# A minibinder against a Bacillaceae glyoxalase

The binder covers one exposed helix of a Bacillaceae glyoxalase and the loops around it. This surface combines a cluster of charged side chains with hydrophobic patches of isoleucine, phenylalanine and proline. The 66-residue minibinder meets it with helix 1, helix 3 and the loop leading into helix 3.

Target sequence: MDFHFKSIDHFQLASPNGSEDISRSFYHGILKLREVEKPETLKANGGVWFEAGSINIHIGTEEPFIPARKAHPALEIKNLPALKQHLIDNEISFIEDERLPGANRIYVADPFGNRIEILEWNK

Starting binder sequence: MSEEERESEELLEKLARAAKEKGYDSEEYKKYAKELKEKFPRLSARFIKFNAKIKLYVMAERKAAQ

Co-folded model of the target and the binder:
Amino acid sequence: MDFHFKSIDHFQLASPNGSEDISRSFYHGILKLREVEKPETLKANGGVWFEAGSINIHIGTEEPFIPARKAHPALEIKNLPALKQHLIDNEISFIEDERLPGANRIYVADPFGNRIEILEWNK
Amino acid sequence: MSEEERESEELLEKLARAAKEKGYDSEEYKKYAKELKEKFPRLSARFIKFNAKIKLYVMAERKAAQ
Repeated sequence: MDFHFKSIDHFQLASPNGSEDISRSFYHGILKLREVEKPETLKANGGVWFEAGSINIHIGTEEPFIPARKAHPALEIKNLPALKQHLIDNEISFIEDERLPGANRIYVADPFGNRIEILEWNK
Repeated sequence: MSEEERESEELLEKLARAAKEKGYDSEEYKKYAKELKEKFPRLSARFIKFNAKIKLYVMAERKAAQ
């Protein structure tokens, strides 16, 4: 009898206590992820969950909150140029990066300083 | 909903109402923006204003649906 990993089920980022609507404004309002309802047993814990396709993000609250300096998720996107224009239109700063061969990528910070990598592979 | 989430949502509503009723340059808006910044120190002024705009939209949608 053996075991194997299947996929990434979700990843979690942290945010300050009470920041759920700010998370919604960014992850749903800007990144267009869909909020999903938390299980009833977890609703009292704070935080908010988002999805898009196979991407599942849990924004959990913690006290005190300090964003990680280096650790971050990476999201693969189709049509990165459209996302860049969308961020520009909403005055959201991002950093372009050319160091990964075969990909176009950017780094964006969420409202709490969490670093998020977003990339599109060139095939 | 946690008490902290409820308190933050009330602050965002006050911020949004101040923006709508008095404008983004008003002392009332600036007061609530300062309170929000104190609660969430990493928010930029641009994100605070963006959240006020989003909150106004959400509040208008809920009112229209009632």

Every structure and binding effect described here is computed rather than measured. Each step makes one or two substitutions in the template, meaning the best design so far.

## Along the target's exposed helix

Q: What is the net effect on binding when the starting design takes I54Y and Y57R?

A: A large predicted gain. On binder helix 3, Ile54 only grazes target Ser25, whereas Tyr54 lies against target Arg24, Ser25 and Gly29 and hydrogen-bonds to His28. Binder position 57 makes no lasting contact with either side chain. The ring's reach and polar tip are the likelier cause, though this step does not separate the substitutions. Both enter the template.

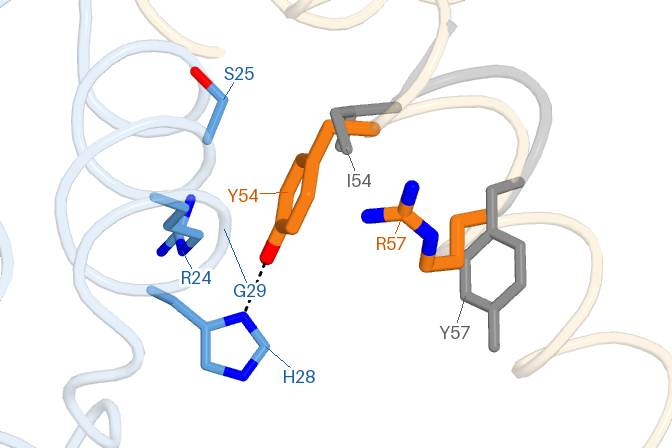
I54Y and Y57R, with old side chains in gray, new ones in orange, and target Arg24, Ser25, His28 and Gly29 in blue. The close-ups each come from a single predicted structure, whose polar contacts are dashed; the discussion ignores those that don't recur across predictions.

Q: How does binding shift, if at all, with E9R?

A: It shifts sharply upward in the prediction. On binder helix 1, Glu9 forms a salt bridge with target Arg24 but presses its negative charge against target Asp21. Arg9 reverses this, pairing with Asp21 while sitting near the positive Arg24. Relieving the repulsion with Asp21 appears to matter more, and E9R joins the template.

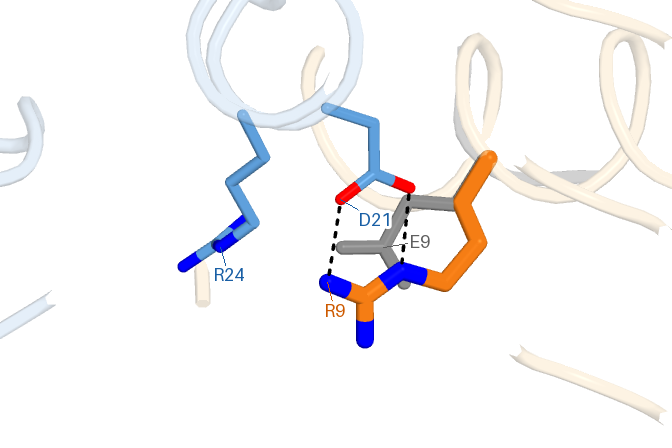
E9R beside target Asp21 and Arg24.

Q: Do E5K and R42W make this a better binder?

A: No, it is predicted to be much worse. On helix 1, binder Lys5 still touches target Glu20 but loses the salt bridge that Glu5 makes with target Arg24. In the binder loop, Trp42 keeps the contacts of Arg42 with target Pro67 and Phe112 and adds Phe65. The lost charge pair may outweigh the added packing, but either substitution could be responsible. Neither is kept.

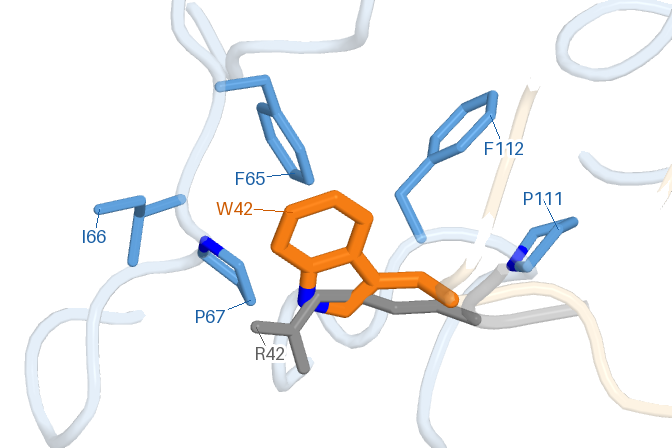
R42W near target Phe65, Pro67 and Phe112.

Q: Do L43V and N51Y weaken the interaction with the target?

A: Yes, the modelled interaction weakens greatly. In the binder loop, Leu43 touches target Ile22 and Pro111, while the shorter Val43 trades Ile22 for Phe112. On helix 3, binder Tyr51 rests on target Ser25 but lacks the hydrogen bond that Asn51 makes there, and it also leaves Ile22. Uncovering this hydrophobic target residue may be the shared cost. The template stands.

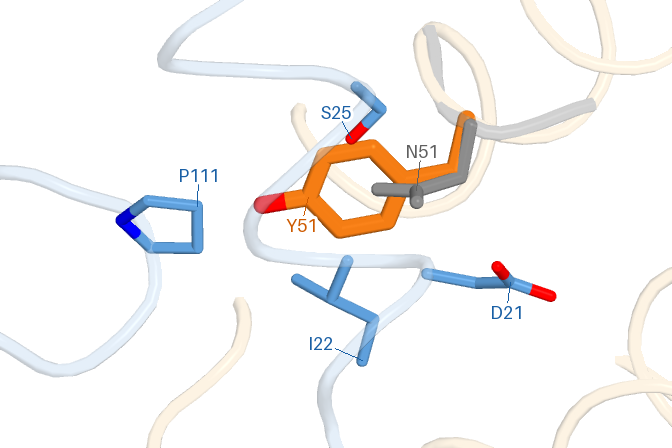
N51Y near target Asp21, Ile22, Ser25 and Pro111.

Q: Does the variant with E5N and N51P enhance binding?

A: No, predicted binding falls steeply, and the variant cannot be placed reliably on the target. In the template, binder Glu5 pairs with target Arg24 and binder Asn51 hydrogen-bonds to target Ser25. Asparagine removes the charge from the first, and proline probably distorts helix 3 at the second. Both substitutions are dropped.

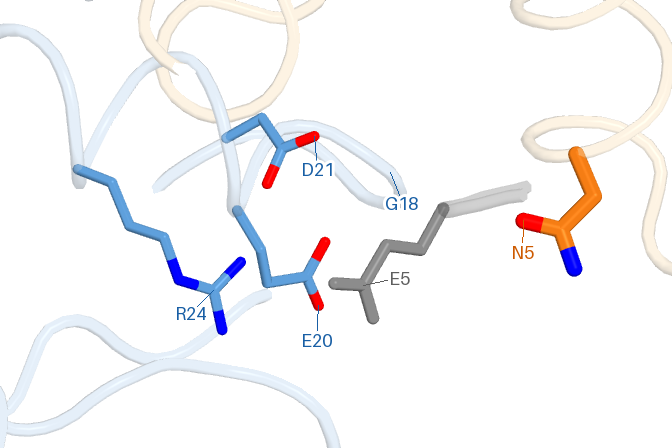
E5N, laid onto the template's pose, near target Glu20, Asp21 and Arg24.

## The face of binder helix 3 and nearby charges

Q: Should F47D be considered a downgrade from the template?

A: Yes, a large predicted downgrade, and it is not kept. Binder Phe47 nestles among target Phe26, Ile92, Asp110 and Pro111. No dependable complex emerges for the variant, but aspartate would presumably leave this mostly hydrophobic site underfilled and bring a negative charge close to Asp110.

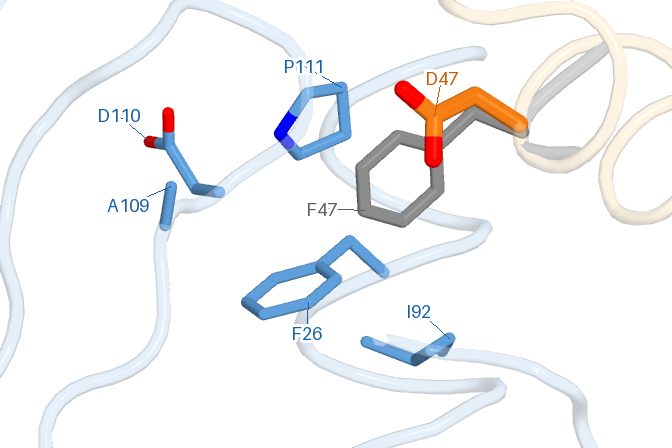
F47D, laid onto the template's pose, among target Phe26, Ile92, Asp110 and Pro111.

Q: What is the net effect of Y54L on binding?

A: A large computed loss, with the binder's placement left uncertain. Binder Tyr54 spans target Arg24, Ser25, His28 and Gly29. Leucine has neither its broad ring nor a hydroxyl for His28, which suggests that hydrophobicity alone is not enough here. Tyr54 stays.

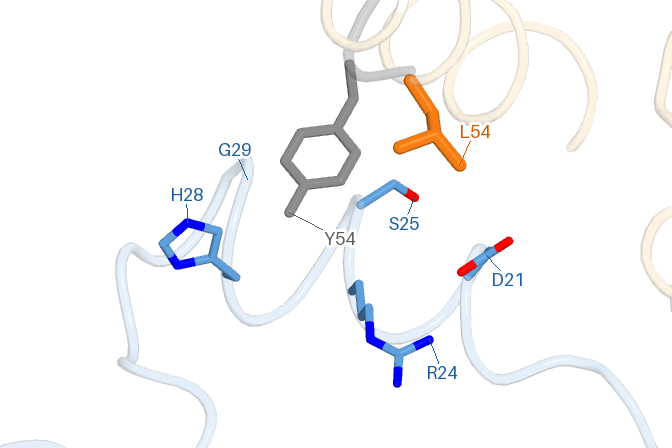
Y54L near target Arg24, Ser25, His28 and Gly29.

Q: Which way, if any, does binding shift with R9E and N51F?

A: It is predicted to shift far downward. Binder Glu9 replaces the salt bridge to target Asp21 with like charges in contact. Binder Phe51 packs against target Ile22, Ser25 and Pro111 but cannot hydrogen-bond to Ser25. The earlier E9R result suggests that the reversal explains much of the loss, so the effect of Phe51 is unclear. The template is unchanged.

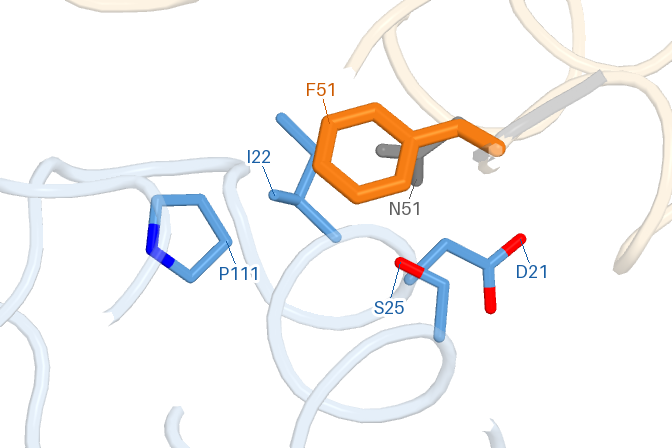
N51F near target Ile22, Ser25 and Pro111.

Q: Does F47Y make this a better binder?

A: No, it is about the same in the prediction. Binder Tyr47 keeps the ring's contacts with target Phe26, Ile92, Asp110 and Pro111 and adds a hydrogen bond to the backbone of target Ala109. That bond may only repay the cost of taking the hydroxyl out of water. The template retains Phe47.

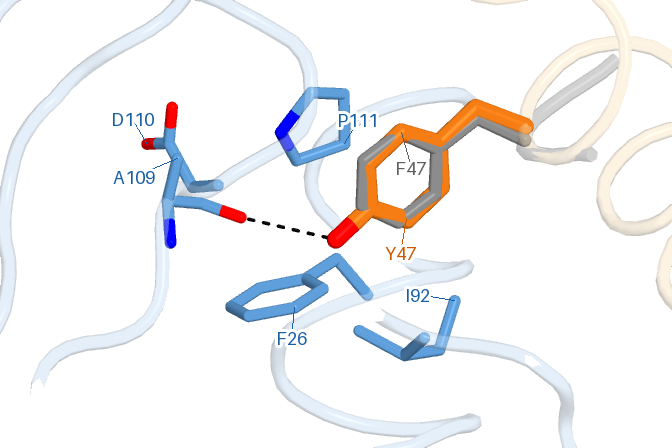
F47Y among target Phe26, Ile92, Ala109, Asp110 and Pro111.

Q: Do E5R and R46Y weaken the interaction?

A: Yes, the predicted interaction is far weaker, and no trustworthy bound structure results. Binder Arg5 would put a positive charge where Glu5 pairs with target Arg24. Binder Tyr46 would remove the positive charge of Arg46 from beside target Glu91. Either could hurt, and neither is carried forward.

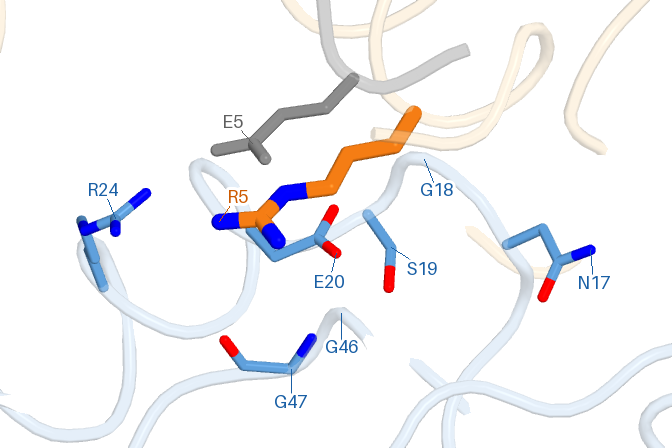
E5R, laid onto the template's pose, near target Asn17, Glu20 and Arg24.

Q: Does combining R9N with N51L enhance binding?

A: No, computed binding is essentially unaltered, so the template stands. Binder Asn9 only brushes target Asp21. Binder Leu51 keeps contact with target Ile22 but loses the hydrogen bond to Ser25, and the bond from binder Tyr54 to target His28 also disappears. Unless the substitutions offset each other, these polar links seem dispensable, and avoiding an acid at binder position 9 matters more than forming a salt bridge.

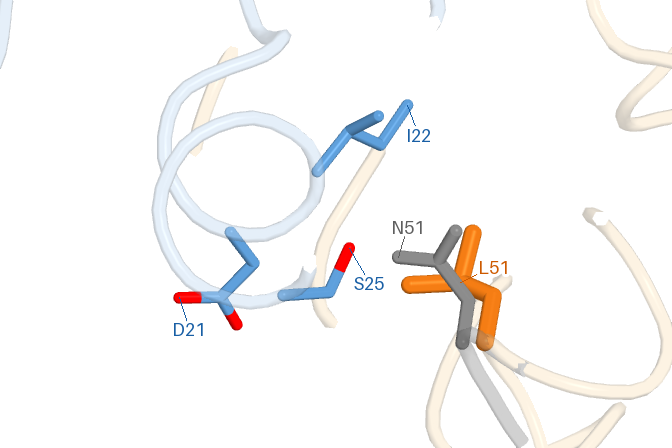
N51L near target Asp21, Ile22 and Ser25.

## The binder loop and helix 1

Q: Is L43A a downgrade from the template?

A: Yes, a severe one in the prediction, with no reliable docking arrangement. Binder Leu43 bridges target Ile22 and Pro111, and alanine is probably too short to do so. This agrees with the loss in the step that includes L43V. Leu43 stays.

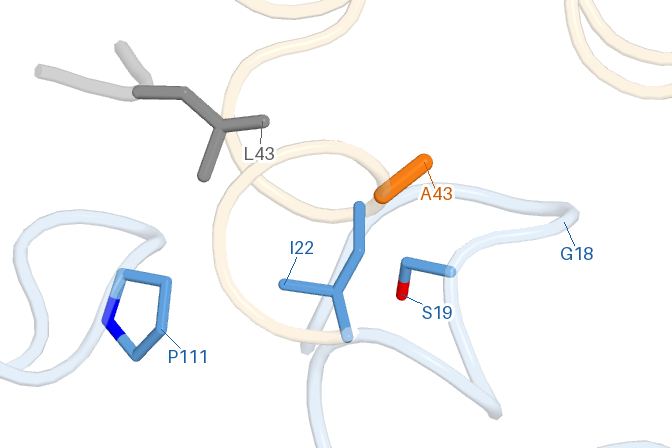
L43A, laid onto the template's pose, near target Ile22 and Pro111.

Q: What net effect does R42N have on binding?

A: Essentially none is predicted. Binder Arg42 lies against target Pro67 and Phe112. Asn42 gives up Pro67 but still touches Phe112 and hydrogen-bonds to its backbone, apparently an even exchange. The template keeps Arg42.

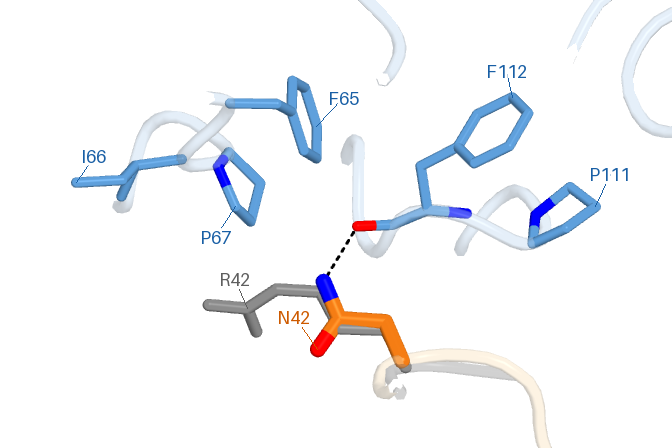
R42N near target Pro67, Pro111 and Phe112.

Q: How does binding shift, if at all, with R9P?

A: Expected binding shifts steeply downward, and the binder's position becomes uncertain. Binder Arg9 can no longer pair with target Asp21, but the variant with Asn9 tolerates that loss. A likelier cause is disruption of helix 1, since proline lacks the backbone amide hydrogen that a helix uses. Arg9 stays.

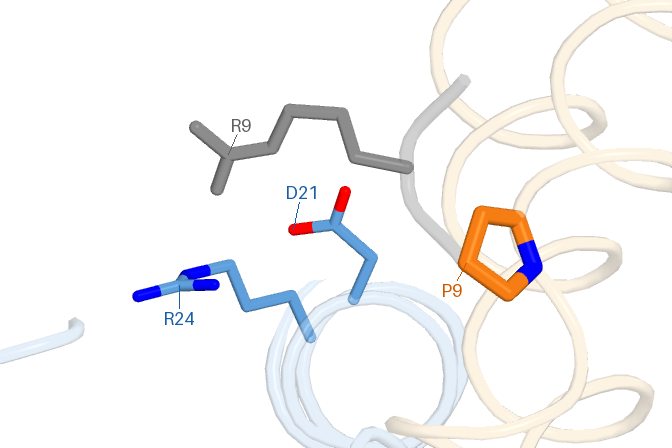
R9P, laid onto the template's pose, beside target Asp21 and Arg24.

Q: Does F40W make this a better binder?

A: No, a far worse one by prediction, and it is not kept. In the binder loop, Phe40 fits against target Pro16, Gly18, Ser19 and Ile22. The variant yields no convincing complex to inspect, but the larger ring system of tryptophan may not fit so close to the target's backbone.

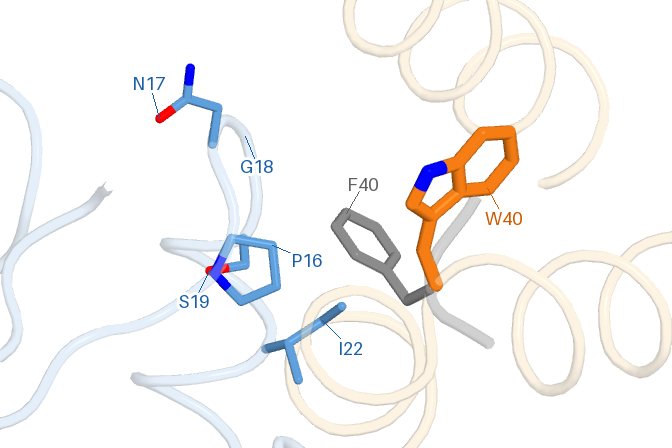
F40W, laid onto the template's pose, near target Pro16, Gly18, Ser19 and Ile22.

## The edges of the interface

Q: Do E4Q and F50N weaken the interaction?

A: No, the modelled interaction tightens. On helix 1, binder Glu4 hydrogen-bonds to target Asn17, while Gln4 only skims Asn17 and Gly18. On helix 3, binder Phe50 rests on target Ser25 and Ile30, while Asn50 instead hydrogen-bonds to the backbone of target Asn90. The new bond may help, as may removing an acid near an acidic stretch of the target, but the credit cannot be divided. Both enter the template.

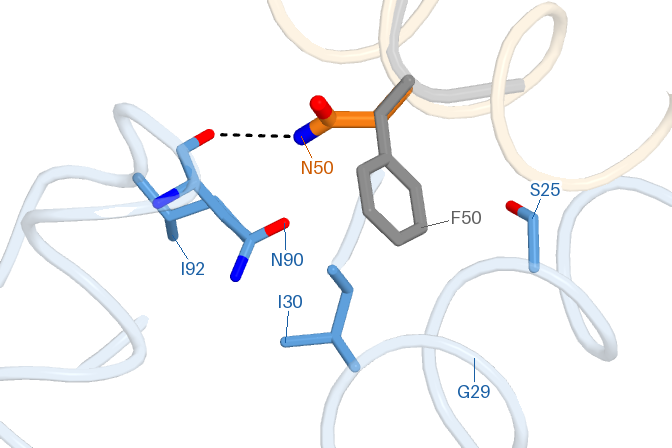
F50N near target Ser25, Ile30 and Asn90.

Q: Does Y54S enhance binding?

A: No, it greatly reduces predicted binding. Binder Ser54 holds none of the contacts that Tyr54 makes with target Arg24, Ser25, His28 and Gly29. Binder Phe47 also leaves target Phe26, Ile92 and Asp110 and picks up Ile22, suggesting that the tyrosine helps seat helix 3 as a whole. Tyr54 stays.

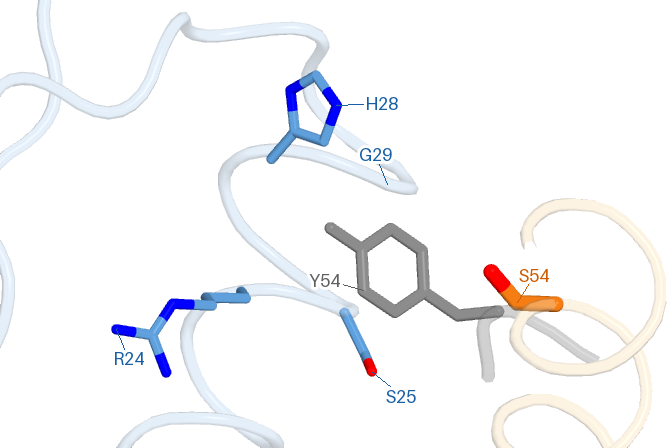
Y54S near target Arg24, Ser25, His28 and Gly29.

## The whole interface

The best design of the series carries E4Q, E9R, F50N, I54Y and Y57R. It is predicted to bind far better than the starting design, and its interface is modelled with confidence.

Final binder sequence: MSEQERESRELLEKLARAAKEKGYDSEEYKKYAKELKEKFPRLSARFIKNNAKYKLRVMAERKAAQ

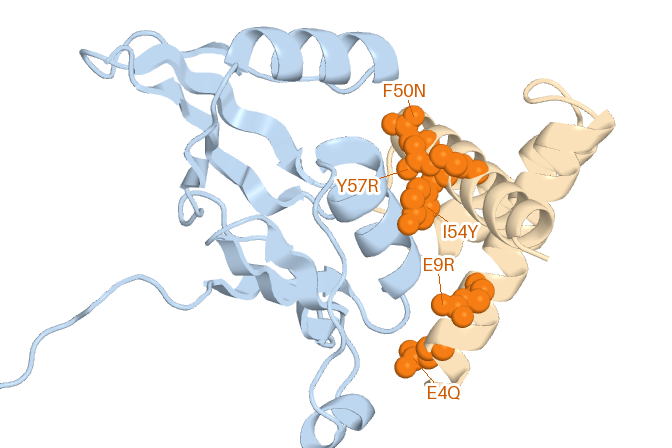
The final complex, with the target in pale blue, the binder in pale orange and side chains that differ from the start as orange spheres.

The predictions favor a binder built on four anchors. Phe40 suits the site by target Pro16 and Gly18, and Leu43 has the length to span target Ile22 and Pro111. Binder position 47 takes phenylalanine or tyrosine against target Phe26 and Ile92, and Tyr54 covers the target helix from Arg24 to Gly29.

Around these anchors, the predictions favor a non-acidic residue such as arginine at binder position 9, facing target Asp21. Binder Glu5 seems worth keeping opposite target Arg24, although it is only ever changed alongside another residue. Binder Gln4 and Asn50 are favored as a pair. Binder position 42 accepts arginine or asparagine, and position 51 accepts asparagine or, together with Asn9, leucine.

On the binder, the predictions argue against shrinking position 43 or 54, enlarging 40, placing an acid at 9 or 47, and putting proline in the contacting helices. Aromatic rings at 51 also look unpromising, though that evidence comes only from paired substitutions.